Interviewer: A tryptophan near the C-terminus stands out in this site on a SnoaL-like domain-containing protein from Gammaproteobacteria.

The target is: MENKTLDHTLQGAPLWLTNFVLVYQKLSKENLQLLATIYHENVTFIDPLHTVEGFDDLYQYFENLYQNLSACDFVIEEVIWQDSQASLFWTMTYQHPKLNKGKMVTVVGTSHIKGEGDKVIYHRDFLDLGAMLYEQLPILGKLTKWIKTKAAN

The starting minibinder, our first template, is: MTPRARMMIAAIRRLFGSMKRYVRQNQDRLGLSDGEFDELMSLMYMAEEELINYVEFMDDMMNN

Co-folded model of the target and the binder:
Amino acid sequence: MENKTLDHTLQGAPLWLTNFVLVYQKLSKENLQLLATIYHENVTFIDPLHTVEGFDDLYQYFENLYQNLSACDFVIEEVIWQDSQASLFWTMTYQHPKLNKGKMVTVVGTSHIKGEGDKVIYHRDFLDLGAMLYEQLPILGKLTKWIKTKAAN
Amino acid sequence: MTPRARMMIAAIRRLFGSMKRYVRQNQDRLGLSDGEFDELMSLMYMAEEELINYVEFMDDMMNN
Repeated sequence: MENKTLDHTLQGAPLWLTNFVLVYQKLSKENLQLLATIYHENVTFIDPLHTVEGFDDLYQYFENLYQNLSACDFVIEEVIWQDSQASLFWTMTYQHPKLNKGKMVTVVGTSHIKGEGDKVIYHRDFLDLGAMLYEQLPILGKLTKWIKTKAAN
Repeated sequence: MTPRARMMIAAIRRLFGSMKRYVRQNQDRLGLSDGEFDELMSLMYMAEEELINYVEFMDDMMNN
């Protein structure tokens, strides 16, 4: 029994989860107000650099994120859910003029979310820091590889 | 740019400056051919600028 596509996985899923996925599939800097339809007023949002409490602060966090990036897209690739919890597996692509010569950067990550009623009350992002480092700092990676090659010869 | 970001950039420049100076002064002791020396110096200059740009990126994302 394999539910590998989002359509199969989300059959029978609670509304807080299906709404969350739908909104994130179309999220952009022009429609950030849609976040209010998926996050609880008292949401806790955590990523490696921030802990954000409450929707007003979360909205400002997203506003700052989208304003400072020249491009930002999320693709949710897989969802695993049970009861009032879900794990999401996603890819984020983004650009910033000071990052990787302005080229697109890709980060793979996961999220643990918890629903309360019709909305998400808890959201924690986990990032693949190894992949992110090599995507954001490719020249430093070349330097370490050069040293490694020299030491082996 | 925040004062913390400026301090981090200054530290990066001092560290890479020291590393570049050491390699320049010790090419023979390190066993580097002229080609290997040029490659290492080029990578150190470019990595320094990459890290400085990364500090500016992080400063934008956290403080803008």

How do they meet?

Designer: Every structure and outcome here is computed, and none is measured. The binder's second helix runs from that tryptophan, target Trp146, past target Ile139 to target His96. Each design modifies the template, meaning the best design so far.

Interviewer: What does p.Glu50Val/p.Phe57Tyr do to the binder?

Designer: Predicted binding is greatly reduced. In the template, binder Glu50 hydrogen-bonds to the backbone of target Ile139 and Leu140, while binder Phe57 rests on target His96 and Leu99. Valine cannot make those bonds, which may be why no reliable pose emerges.

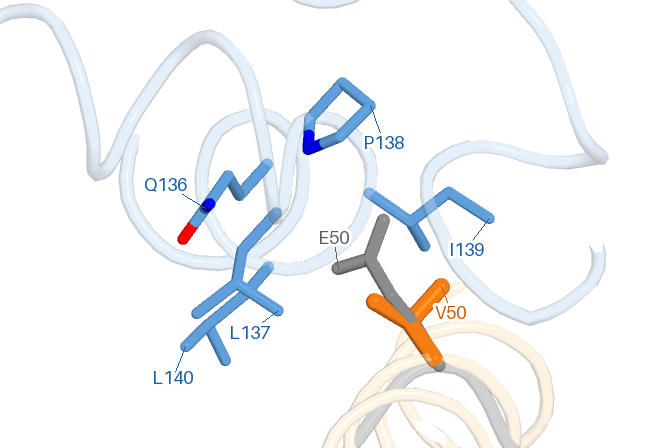
Binder p.Glu50Val overlaid on the template pose near target Ile139 and Leu140, with the old side chain gray, the new orange and target residues blue. Here and below, any dashes link polar atoms that lie close in one sampled model; the discussion ignores those that don't recur across predictions.

Interviewer: And p.Leu43Ile/p.Glu50Phe/p.Leu51Asp?

Designer: It is predicted to be very damaging, leaving placement uncertain. Phenylalanine forfeits the same hydrogen bonds, aspartate brings charge near target Leu137, and isoleucine may fit target Leu143 and Trp146 less well.

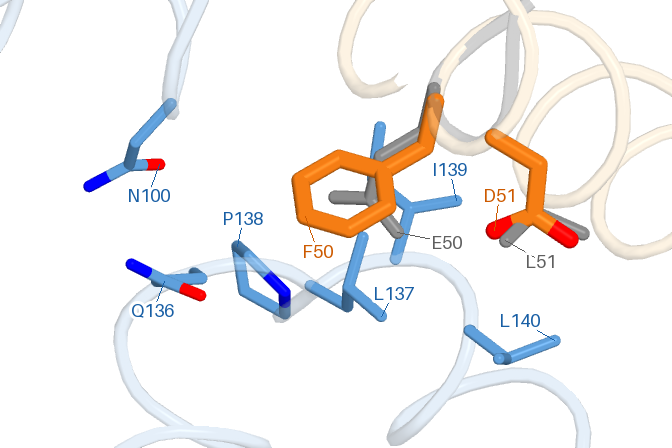
Binder p.Glu50Phe/p.Leu51Asp overlaid on the template pose beside target Leu137 to Leu140.

Interviewer: What about p.Leu32Lys/p.Glu50Gln?

Designer: Predicted affinity is much lower, with no dependable pose. Glutamine keeps binder Glu50's shape without its charge, suggesting that charge matters. However, the new loop lysine could also repel target Lys150.

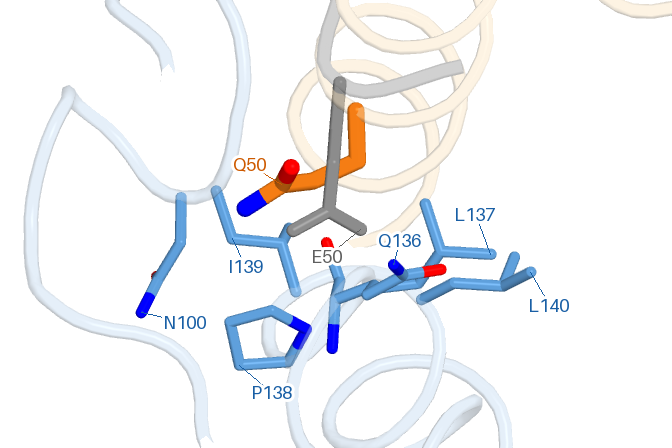
Binder p.Glu50Gln overlaid on the template pose near target Ile139 and Leu140.

Interviewer: How does p.Glu36Ala/p.Glu39Lys/p.Leu51Ile fare?

Designer: The modelled interaction gets far weaker, and its geometry is unclear. Binder Glu36's salt bridge to target Lys150 and binder Glu39's hydrogen bond to target Trp146 both lose their acid, plausibly mattering more than the change beside target Leu137.

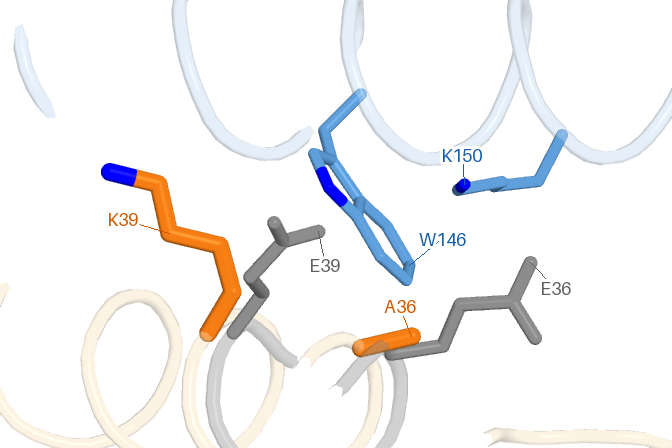
Binder p.Glu36Ala/p.Glu39Lys with target Trp146 and Lys150.

Interviewer: And p.Met58Leu/p.Asp60Glu/p.Met61Leu?

Designer: Predicted binding is reduced. Binder Glu60 keeps the hydrogen bond to target His96 but loses the backbone bond to target Asn68, and binder Leu61 no longer packs against target Leu69. Binder position 58 still only grazes target Leu49.

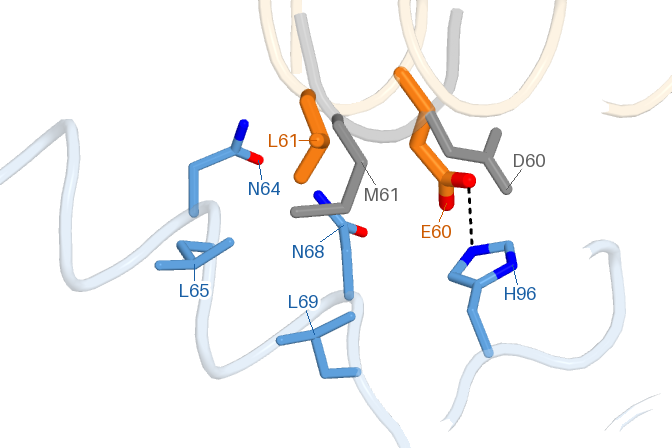
Binder p.Asp60Glu/p.Met61Leu with target Asn68, Leu69 and His96.

Interviewer: What happens with p.Leu30Tyr/p.Met46Val/p.Leu51Met?

Designer: It is predicted to be very harmful, without a settled pose. Binder Met46 lies against target Ile139, which shorter valine may not reach. The other replaced residues make only glancing contacts.

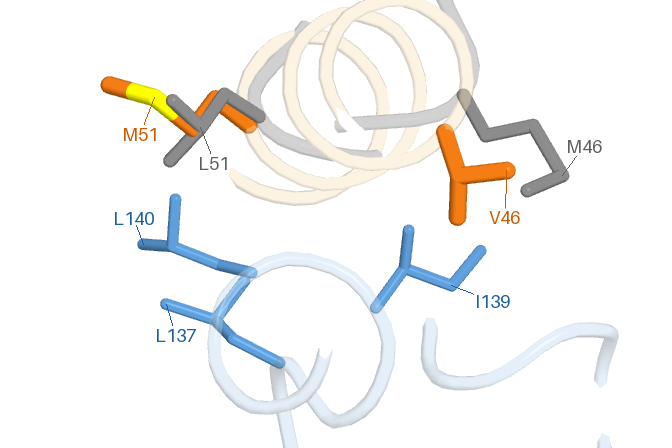
Binder p.Met46Val/p.Leu51Met overlaid on the template pose near target Leu137, Ile139 and Leu140.

Interviewer: And p.Gly31Pro/p.Glu39Met?

Designer: Predicted affinity is far lower, and the binder cannot be placed reliably. Proline may distort the loop whose backbone bonds to target Lys150, while methionine poorly replaces glutamate as a hydrogen-bond partner for target Trp146.

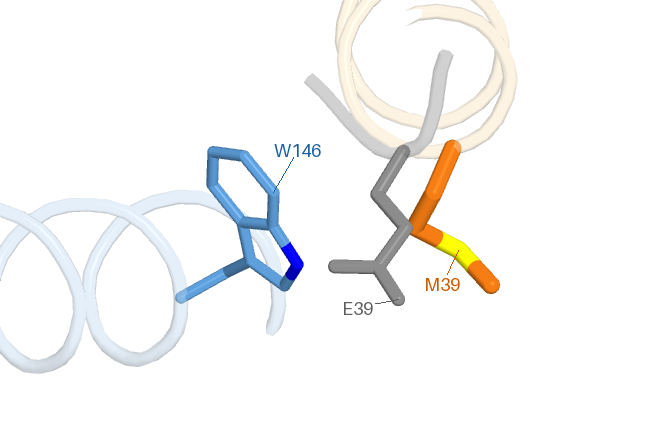
Binder p.Glu39Met beside target Trp146.

Interviewer: What of p.Gln27Arg/p.Tyr54Ile/p.Asp60Ser?

Designer: Predicted binding is sharply reduced, with no clear pose. Binder Tyr54 and Asp60 hydrogen-bond to target Gln136 and His96 respectively, and smaller replacements probably sacrifice both bonding and packing. Binder Gln27 has no consistent contact.

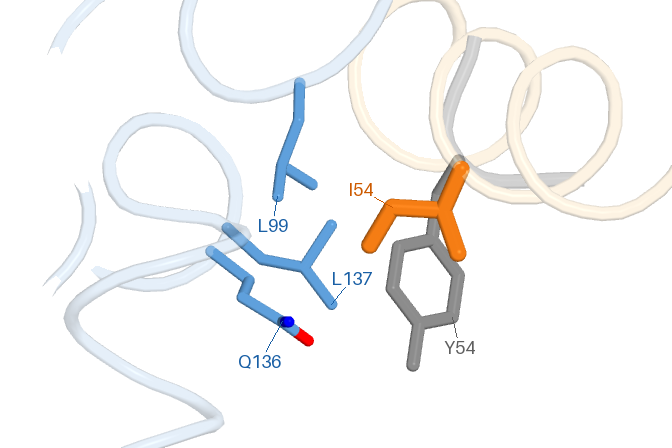
Binder p.Tyr54Ile overlaid on the template pose near target Leu99, Gln136 and Leu137.

Interviewer: And p.Asn53Trp/p.Tyr54Trp/p.Asp59Val?

Designer: The modelled interaction gets stronger, and this becomes the template. Binder Trp53 reaches target Leu99 as well as Lys98. Binder Trp54 gains target Met132 while still bonding to Gln136, and binder Val59 meets target Leu49. Binder Thr2 and Arg4 now bond to the target backbone from Asp47 to Leu49. Together these gains seem to outweigh losing binder Glu56's salt bridge to target Lys98.

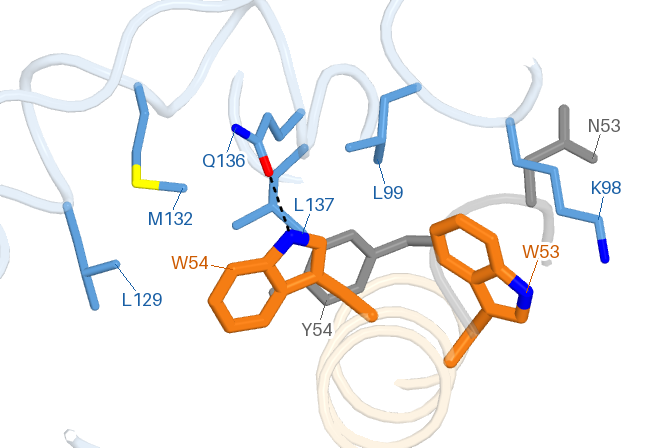
Binder p.Asn53Trp/p.Tyr54Trp with target Lys98, Leu99, Met132 and Gln136.

Interviewer: How about p.Ala47Ser/p.Trp53Asn/p.Val59Asp?

Designer: It is predicted to be very damaging. Binder Ala47 nestles against target Ile139, Leu140 and Leu143, whereas serine makes no stable contact. The two reversions give up packing on target Leu99 and Leu49, the pose shifts, and the binder's N-terminal hydrogen bonds disappear. Polar side chains probably suit these greasy patches poorly.

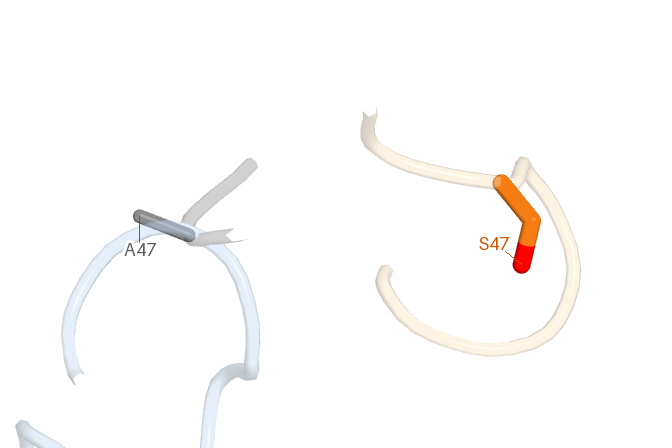
Binder p.Ala47Ser, with the template overlaid on the new pose.

Interviewer: And p.Met44Leu/p.Trp53Asn/p.Trp54Tyr?

Designer: Predicted affinity is lower. Binder Leu44 maintains contact with target Leu143, but the target Met132 contact and the binder's N-terminal hydrogen bonds go. Keeping binder Val59 and regaining the salt bridge to target Lys98 apparently cannot compensate.

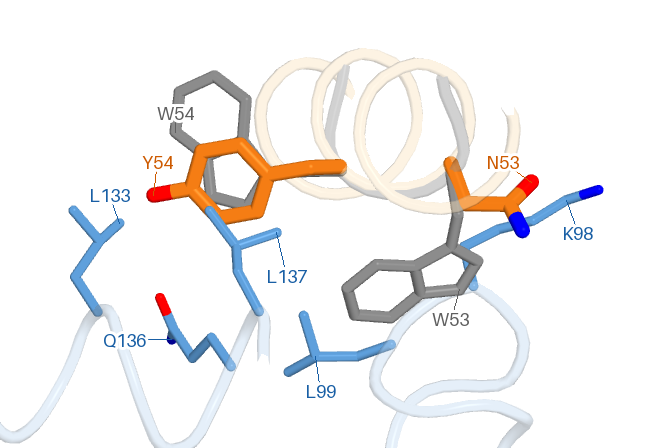
Binder p.Trp53Asn/p.Trp54Tyr near target Lys98, Leu99 and Gln136, with the template overlaid on the new pose.

Interviewer: What does p.Glu56Asp/p.Asn63Gln do?

Designer: The modelled interaction gets weaker. Binder position 56 has no lasting contact either way, and position 63 loses only a faint touch on target His50. The contacts do not explain this result.

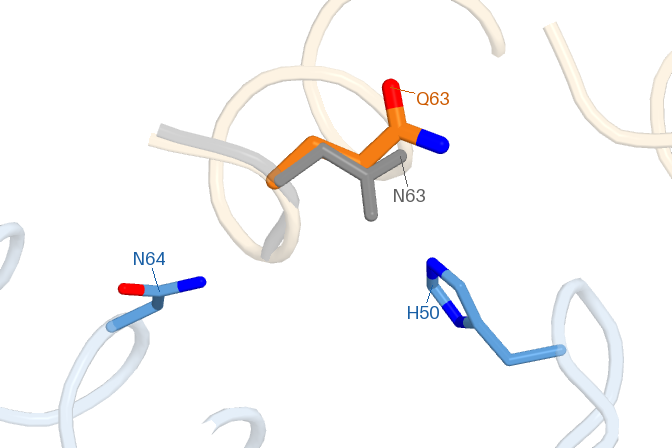
Binder p.Asn63Gln with target His50 and Asn64.

Interviewer: And p.Ala5Ile/p.Ala47Val/p.Met61Ile?

Designer: Predicted binding is greatly reduced, and placement is uncertain. Valine may crowd target Ile139 and Leu140, while isoleucine may not reproduce binder Met61's fit against target Asn68 and Leu69. All three replacements are beta-branched, which helices generally disfavor.

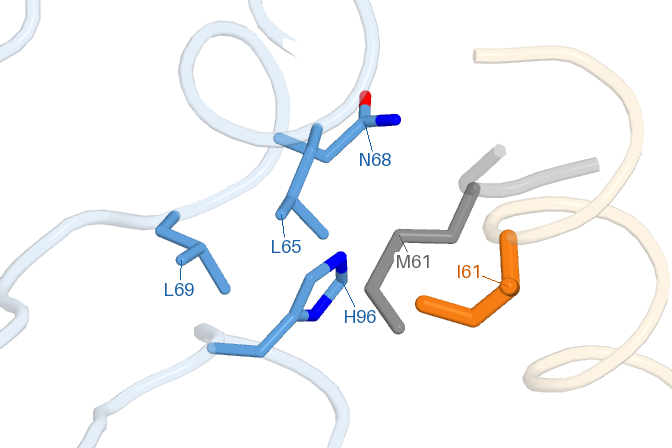
Binder p.Met61Ile with target Leu65, Asn68 and Leu69.

Interviewer: What about p.Met46Phe/p.Glu50Asn/p.Met61Lys?

Designer: That is predicted to be very harmful, with no trustworthy pose. Asparagine is shorter than binder Glu50 and uncharged, lysine brings charge toward target Leu69, and phenylalanine adds bulk at target Ile139. Any could contribute.

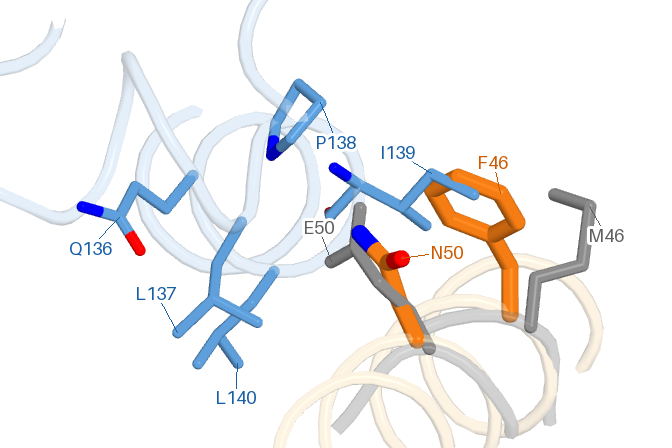
Binder p.Met46Phe/p.Glu50Asn overlaid on the template pose near target Ile139 and Leu140.

Interviewer: And p.Glu56Asp/p.Met58Trp?

Designer: The pair is predicted to be advantageous, and both substitutions enter the template. Binder position 58 trades target Leu49 for Tyr94, while binder Val55 takes up packing on target Leu49. Binder Asp56 makes no steady contact and also appears in an earlier losing design, so the aromatic contact is the likelier cause, though it is not isolated.

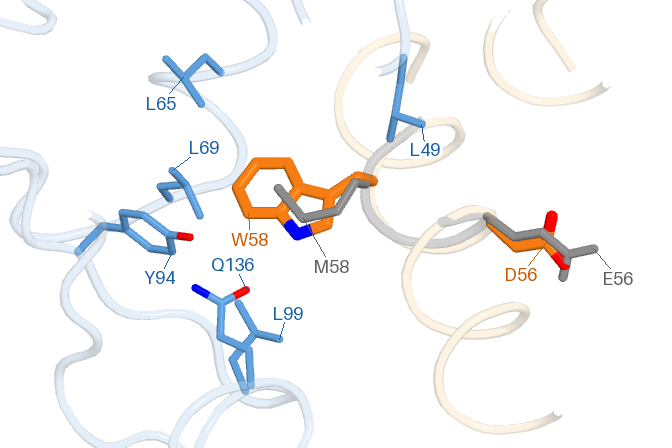
Binder p.Glu56Asp/p.Met58Trp with target Leu49, Tyr94 and Leu99.

Interviewer: How does p.Thr2Phe/p.Glu50Met/p.Trp58Pro fare?

Designer: Predicted affinity is much lower, and the pose is unresolved. Binder Thr2 and Glu50 both lose polar side chains where they bond to the target backbone. Proline removes the ring facing target Tyr94 and probably disrupts the helix.

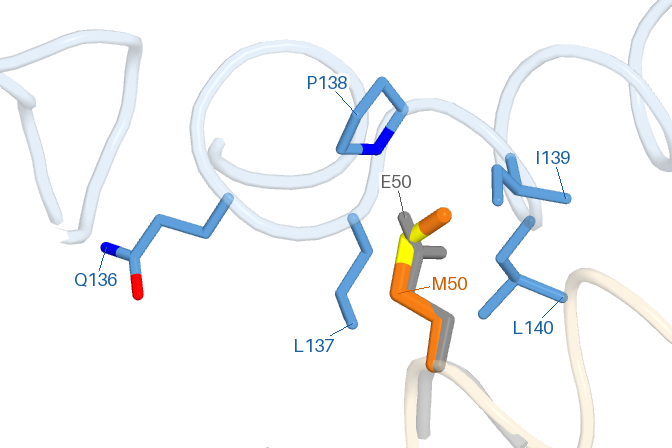
Binder p.Glu50Met overlaid on the template pose near target Ile139 and Leu140.

Interviewer: And p.Val59Tyr/p.Met62Tyr?

Designer: The modelled interaction gets far weaker, without a convincing pose. Binder Val59 sits on target Leu49, and binder Met62 fits among target His50, Tyr61 and Leu65. Tyrosine may be too bulky at either spot.

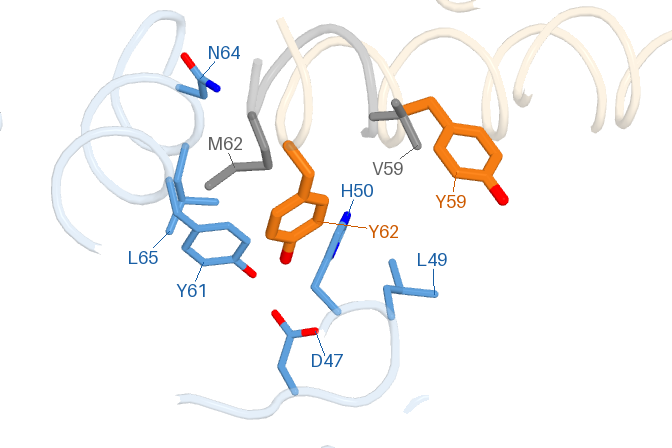
Binder p.Val59Tyr/p.Met62Tyr with target Leu49, His50 and Tyr61.

Interviewer: What about p.Trp54Thr/p.Met62Pro?

Designer: It is predicted to be severely damaging, leaving no reliable placement. Threonine probably cannot span target Met132 and Leu137 as tryptophan does, and proline may distort the binder backbone that bonds to target Asn64.

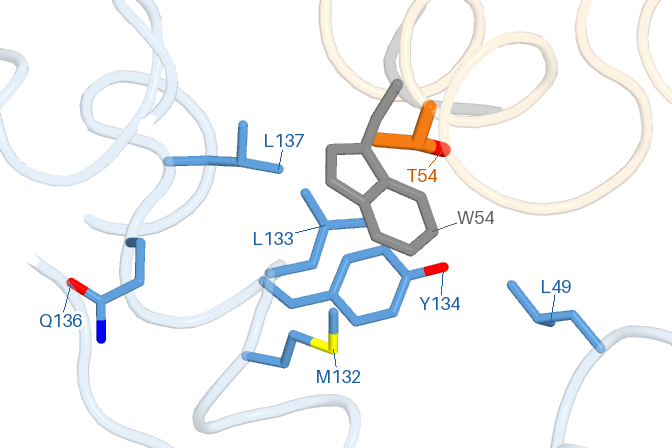
Binder p.Trp54Thr with target Met132, Gln136 and Leu137.

Interviewer: Which design is best overall?

Designer: The one carrying p.Asn53Trp/p.Tyr54Trp/p.Glu56Asp/p.Met58Trp/p.Asp59Val. Its predicted binding is greatly improved over the start, and its interface is confidently modelled.

Its sequence is: MTPRARMMIAAIRRLFGSMKRYVRQNQDRLGLSDGEFDELMSLMYMAEEELIWWVDFWVDMMNN

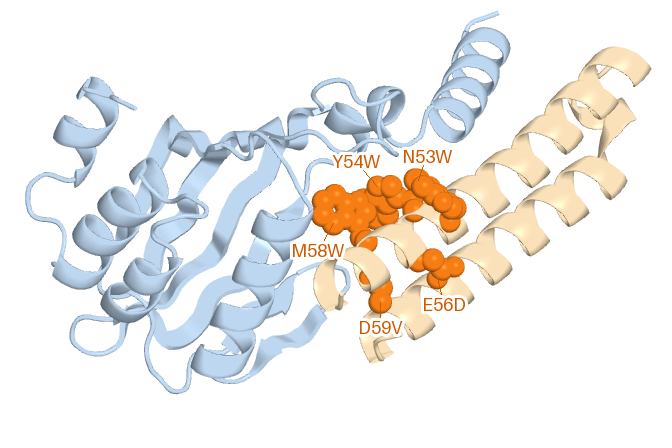
The whole final complex, with the target pale blue, the binder pale orange and side chains differing from the start as orange spheres.

Interviewer: So what does this target want from a binder?

Designer: The predictions favor a long hydrophobic helix face with well-placed acids, although substitutions come in groups, so individual roles are inferred. They favor binder Glu50 against the backbone of target Ile139 and Leu140, where it probably caps the start of a helix, and binder Glu36 and Glu39 facing target Lys150 and Trp146.

They also favor tryptophans at binder positions 53, 54 and 58, covering target Leu99, Met132 and Tyr94. Elsewhere on the binder, small Ala47, compact Val59, Leu43 and flexible methionines at 46, 61 and 62 seem to fit. They argue against replacing binder Glu50, putting polar groups on the hydrophobic patches, placing large rings at binder positions 59 and 62, and introducing proline into the binding helix or the loop before it.